The starting design was a 69-residue minibinder that laid two helices against a jacalin-type lectin domain-containing protein from Aspergillus. Every structure and outcome described here was computed, and none was measured.

Target: MTTIAPSQVTTLCREFHCARNTPIGNTDPPTTTSAPAKFTLMPSSQPIPVKTIRIWEVLLPDGRGDGIAGLSVIWTDDDEQRAGRCEGPASKQFHFGTRERIQIMYIYAEDRVDGLWFVTDAQKSFFPGKSSTRYEMGNLGDGTLVGFEGTLAADESGFLSLGATFRRPVWS

Starting design: MKKEEDEELEKEIITKMLKVFKKVKKHKDLLDELHKRFVEYMKTGNSKEFYKFLDEFMEKVDRKLEEEQ

Co-folded model of the target and the binder:
Amino acid sequence: MTTIAPSQVTTLCREFHCARNTPIGNTDPPTTTSAPAKFTLMPSSQPIPVKTIRIWEVLLPDGRGDGIAGLSVIWTDDDEQRAGRCEGPASKQFHFGTRERIQIMYIYAEDRVDGLWFVTDAQKSFFPGKSSTRYEMGNLGDGTLVGFEGTLAADESGFLSLGATFRRPVWS
Amino acid sequence: MKKEEDEELEKEIITKMLKVFKKVKKHKDLLDELHKRFVEYMKTGNSKEFYKFLDEFMEKVDRKLEEEQ
Repeated sequence: MTTIAPSQVTTLCREFHCARNTPIGNTDPPTTTSAPAKFTLMPSSQPIPVKTIRIWEVLLPDGRGDGIAGLSVIWTDDDEQRAGRCEGPASKQFHFGTRERIQIMYIYAEDRVDGLWFVTDAQKSFFPGKSSTRYEMGNLGDGTLVGFEGTLAADESGFLSLGATFRRPVWS
Repeated sequence: MKKEEDEELEKEIITKMLKVFKKVKKHKDLLDELHKRFVEYMKTGNSKEFYKFLDEFMEKVDRKLEEEQ
């Protein structure tokens, strides 16, 4: 598992013109005896685009998704990072086309991250998990997804918080 | 095949949804209504009904925005 410390995410955004969305969801969990595990899914040196997102959903007894348990990202250089429970085949995945950009993105969360939704300029959408309280990723930069960050639930059932980071234009 | 026709309809729905979203993104009650109907569409799969809703909803939005000035 490859992780980047939180200070490195801030540095990446400052040096490489990224648009960061502060993680949303349960950022103040009730238990004080174990700290939630922080995670990052970020490229190590440059804000290269995400090529593929894979989601492992929490499954209902009938096999339908009811939340997000695991998340993996593959970048255009084929590097892959994972967070959460990524056992077996992913239940949903999304492949970005060349220069395909996100135009709107919500993350759904209450006491944990329940789902996410986005739409691209190729008129494609991706909606793993389920809806709940919706939070818009207001900092979309140029619409090119670079990565995610947040916290993992202590019981390893999924994510407490999640935020997306996008690339900004180098100049204008 | 059925998948190809569904993909074309889905793209058309997404295009309309983006147009409606742009008009209502700053109006919480309208955005909430749009989102609720979108979630219902995702549960039922009734693309034709949701497409018709988007057309009718855009007219409703235009009327409400003019009335609010």

On the binder's first helix, Ile14, Met17, Leu18 and Phe21 rested against strands of the target that carry Gln103, Ile104, Trp117, Val119 and Gln123. On the second, His35 lay against the target's Tyr106, Tyr108 and Arg134 and hydrogen-bonded to Tyr108, while Phe38, Val39 and Met42 extended the contact toward its loop residues Phe127 and Ser131.

The first round combined L31F and D32A. The binder's Leu31 had leaned on the target's Arg134, with which Asp32 formed a salt bridge. The pair was predicted to weaken binding, and no reliable pose emerged. Lost charge pairing or added bulk could have been responsible.

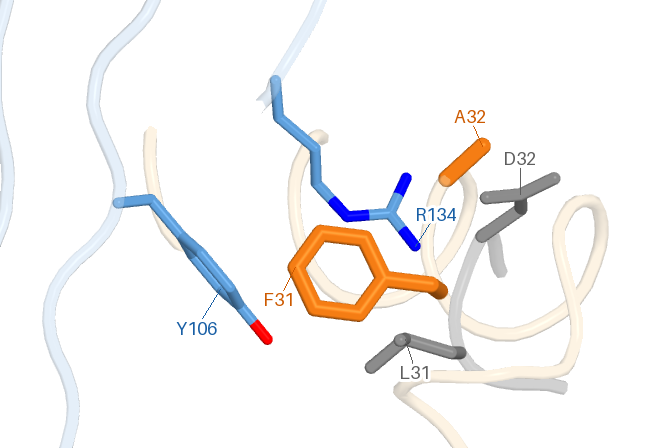
L31F and D32A near the target's Tyr106 and Arg134, with old side chains in gray, new ones in orange and target residues in blue. Here and below, any dashes link polar atoms that lie close in one sampled model; the text counts only contacts that most of the models share.

Next came M42L, at a methionine that touched the target's Phe127. The calculation disfavored it and could not place the binder with confidence. In this setting, the shorter, branched leucine may have fitted less easily than flexible methionine.

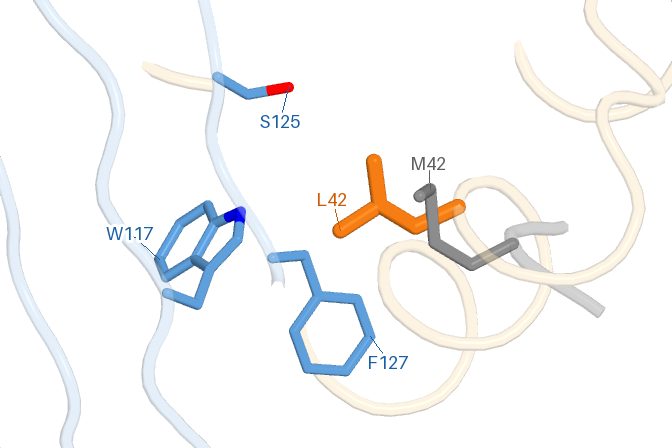
M42L beside the target's Trp117, Ser125 and Phe127.

I14A shortened a side chain that rested on the target's Gln123. It was predicted to be harmful, leaving the pose uncertain. Alanine probably covered too little of the strand surface.

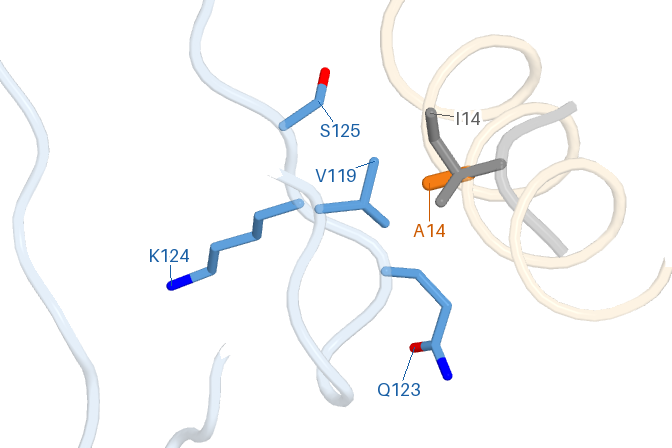
I14A with the target's Val119, Gln123, Lys124 and Ser125.

L18I altered the residue lying against the target's Gln103 and Val119. The modelled interface improved greatly, and this variant became the running best. Isoleucine kept the same partners, so the contacts alone did not explain the gain. Its branch sits closer to the backbone than leucine's and may have matched the surface more snugly.

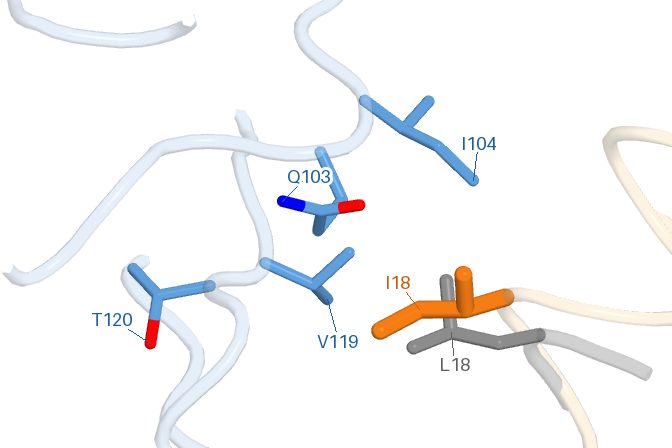
L18I among the target's Gln103, Ile104, Val119 and Thr120.

With Ile18 in place, T15H replaced a threonine that only grazed the target's Gln123. The variant was predicted to bind far worse and had no dependable pose. Perhaps there was too little room for a ring, though so faint an original contact offered little evidence.

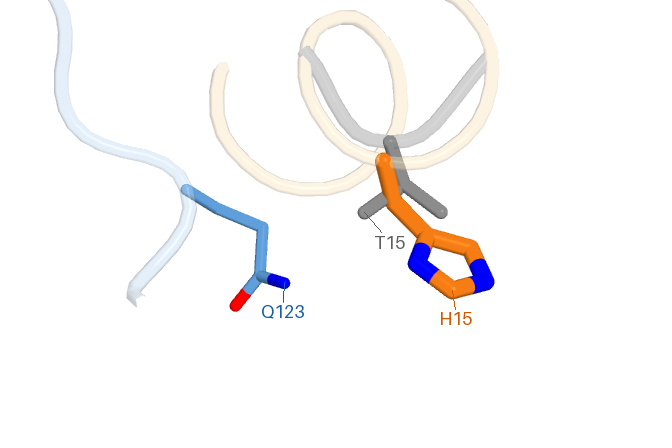
T15H next to the target's Gln123.

F21M exchanged the ring that lay on the target's Ile104, Tyr106 and Trp117 for a flexible chain. This was predicted to weaken binding sharply. Methionine reached the same residues, while elsewhere the binder's His35 gained a hydrogen bond to Arg134 and Leu31 lost contact with that arginine. A flat ring probably filled this largely aromatic patch better.

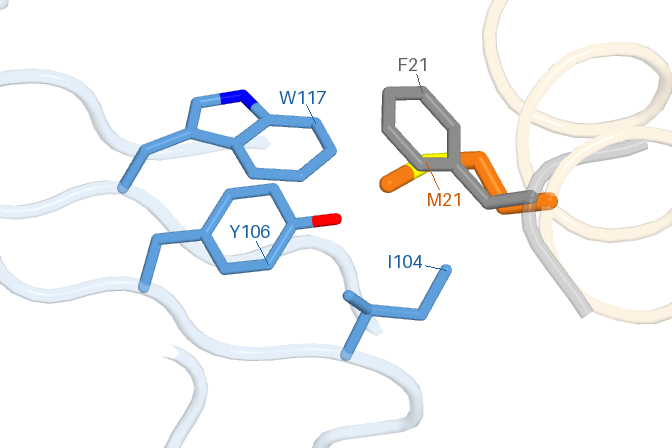
F21M against the target's Ile104, Tyr106 and Trp117.

M42L was then tried in the Ile18 design, where Met42 still touched the target's Phe127. It was predicted to be harmless but no help, and was not kept. Leucine held the Phe127 contact. Elsewhere, the binder's Thr15 gained a hydrogen bond to Gln123, and Phe21 and Leu31 reached Met137. Against that, Ile14 left Lys124, Phe21 left Trp117, and Lys25 lost its salt bridge with Glu136. These shifts may have cancelled out.

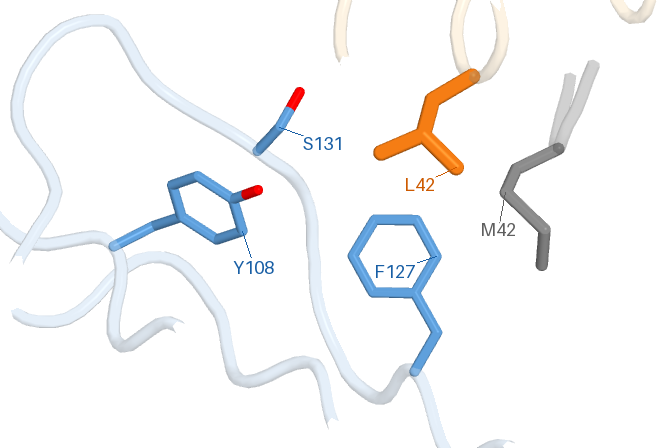
M42L with the target's Tyr108, Phe127 and Ser131.

The following round paired F21L with K25F. Phe21 had sat on the target's Ile104, Tyr106 and Trp117, and Lys25, in the binder's loop, had paired with Glu136. The calculation strongly disfavored the variant and found no convincing placement. Losing the ring at position 21 was a plausible cause, given the methionine result, but the change at 25 could also have contributed.

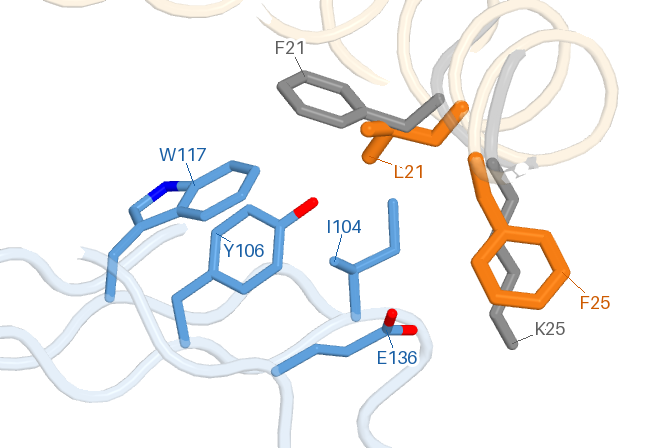
F21L and K25F, overlaid on the earlier design's pose, near the target's Ile104, Tyr106, Trp117 and Glu136.

I18F put an aromatic ring where isoleucine met the target's Gln103 and Val119. It was predicted to be very harmful, and the pose became unreliable. A site that distinguished leucine from isoleucine probably had no space for phenylalanine.

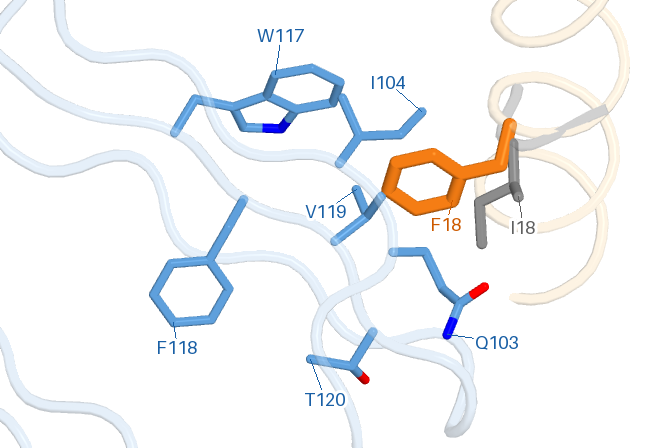
I18F, overlaid on the earlier design's pose, among the target's Gln103, Ile104, Trp117, Phe118, Val119 and Thr120.

K11I changed a lysine that lay along the target's Gln123. The modelled interface deteriorated. Isoleucine still touched Gln123, but a long chain with a charged tip may have suited this polar neighbor better than a purely nonpolar one.

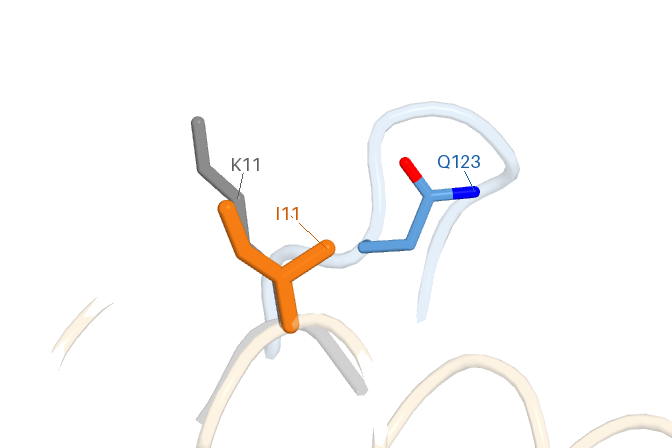
K11I beside the target's Gln123.

F21I returned to the phenylalanine that covered the target's Ile104, Tyr106 and Trp117. Predicted binding was far worse, with no trustworthy pose. Every nonaromatic replacement had now fared badly, suggesting that hydrophobicity alone could not stand in for the ring.

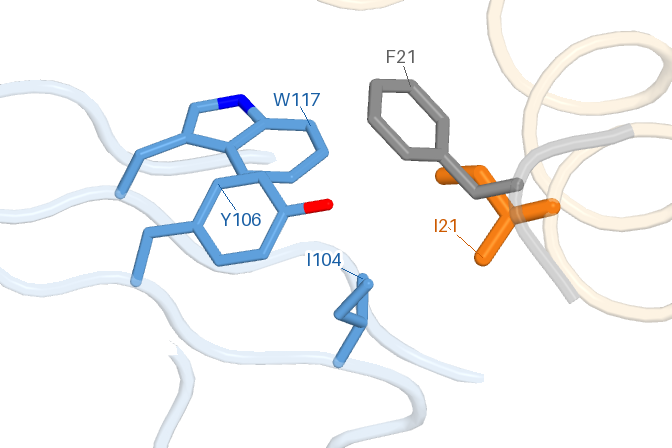
F21I facing the target's Ile104, Tyr106 and Trp117.

K26Y and F38V came together. Lys26, in the binder's loop, had no lasting contact with the target, whereas Phe38 touched Trp117 and Phe127. The pair was predicted to strengthen binding, and both mutations entered the running best. Tyr26 likewise found no stable partner. Val38 kept Trp117 but gave up Phe127, and the binder's Met42 now reached Trp117 as well. The smaller valine may have let the helix settle differently, although neither mutation could be credited alone.

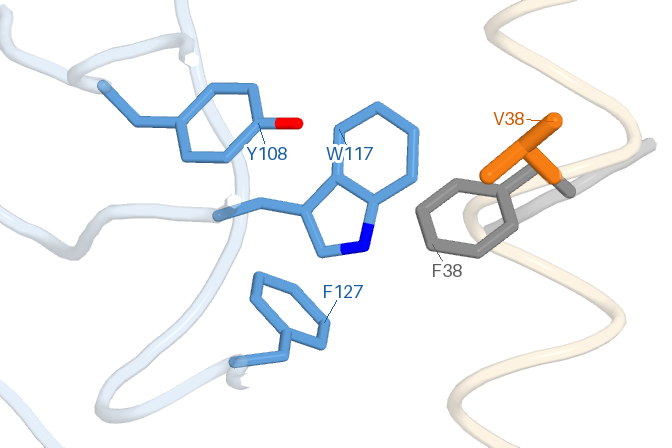
F38V with the target's Tyr108, Trp117 and Phe127.

M42L was applied to this new design, in which Met42 touched both Trp117 and Phe127 of the target. The calculation favored it, and Leu42 joined the running best. Leucine retained both contacts, and its compact shape may have suited the space left beside Val38. The same mutation had thus been predicted to be harmful, neutral and helpful in different backgrounds, so its value apparently depended on the rest of the binder.

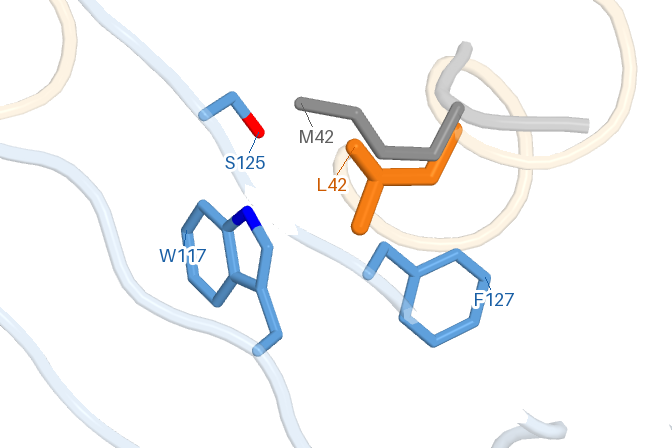
M42L against the target's Trp117, Ser125 and Phe127.

E40G removed a second-helix side chain that had no consistent contact with the target. Predicted binding was about the same, and the mutation was not adopted. Glycine made no steady contact either, and its tendency to loosen helices carried no evident cost here.

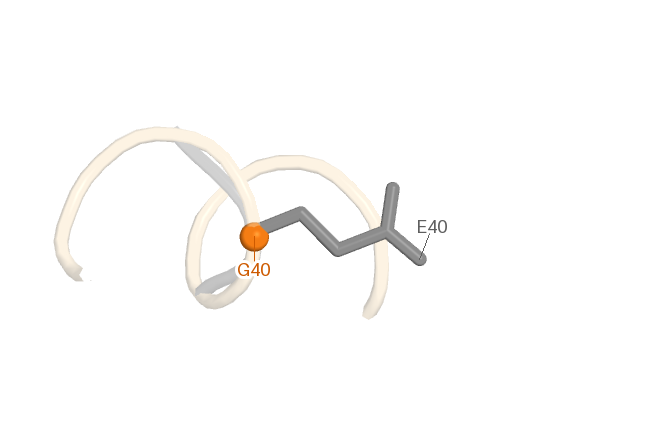
E40G, with no target residue close enough to be drawn.

I14L reshaped a side chain that by now touched the target's Val119, Gln123 and Lys124. The variant was predicted to bind worse. Leucine kept those partners and added Ser125, so a wider reach did not mean a better fit. Together with the alanine result, this suggested that both the size and the branching of isoleucine mattered.

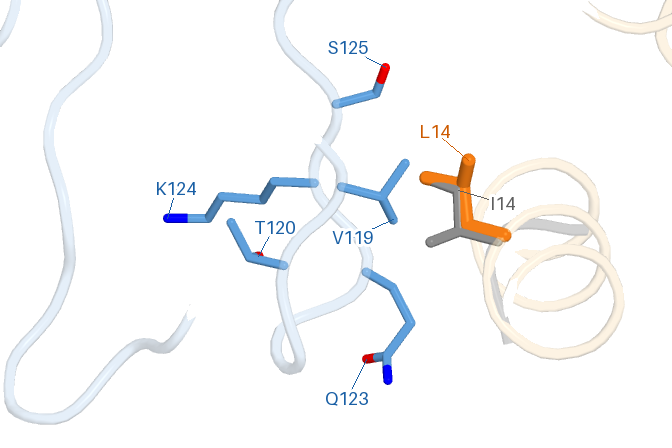
I14L among the target's Val119, Thr120, Gln123, Lys124 and Ser125.

K43R swapped a lysine that just brushed the target's Ser131. It was predicted to be harmless, without improving on the running best. Arginine brushed Ser131 just as lightly, probably too peripheral to matter, while elsewhere the binder's Lys25 regained its salt bridge with Glu136.

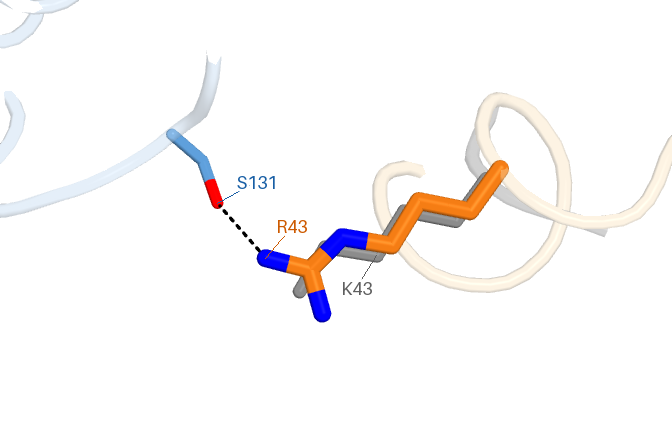
K43R near the target's Ser131.

K25R changed that loop lysine, which had no persistent target contact in the running best. The modelled interface was about as good as before, and the mutation was left out. Arg25 did form a salt bridge with the target's Glu136, but such pairs at an interface's edge often add little because water competes for both charges.

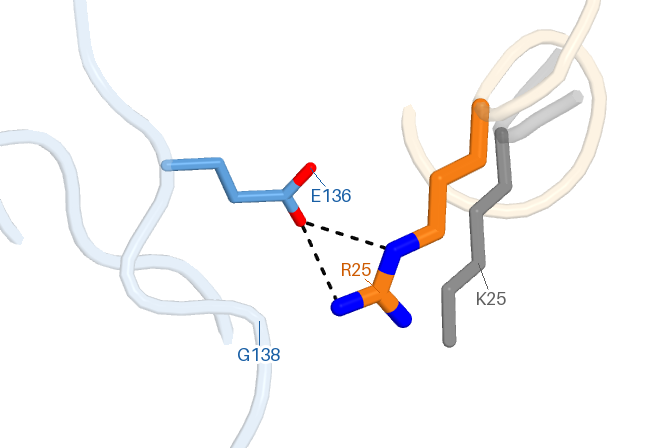
K25R with the target's Glu136 and Gly138.

The best design overall carried L18I, K26Y, F38V and M42L. It was predicted to bind far better than the starting design, with a confidently modelled interface.

Final design: MKKEEDEELEKEIITKMIKVFKKVKYHKDLLDELHKRVVEYLKTGNSKEFYKFLDEFMEKVDRKLEEEQ

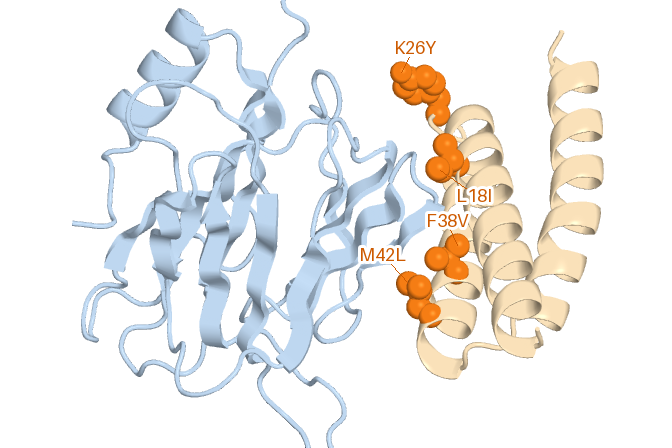
The final complex, with the target in pale blue, the binder in pale orange and side chains that differ from the start as orange spheres.

For this target, the predictions favor closely fitted nonpolar side chains over the strands around Trp117. On the binder's first helix, that means Ile14 against Val119, Gln123 and Lys124, Ile18 against Gln103, Ile104 and Val119, and an aromatic Phe21 on Ile104, Tyr106 and Trp117. Met17, which was never varied, also covers Trp117. On the second helix, they favor Leu42 against Trp117 and Phe127 once Val38 and Tyr26 are present.

Polar contacts border this core in the model. The binder's Lys11 lies along Gln123, Asp32 pairs with Arg134, and His35 hydrogen-bonds to Tyr108, although the last two were never tested on their own. The predictions argue against isoleucine at 11, alanine or leucine at 14, histidine at 15, phenylalanine at 18, losing the ring at 21, and combining L31F with D32A. Arginine at 25 or 43 and glycine at 40 made little computed difference, so the shape of the central side chains appears to deserve the most attention.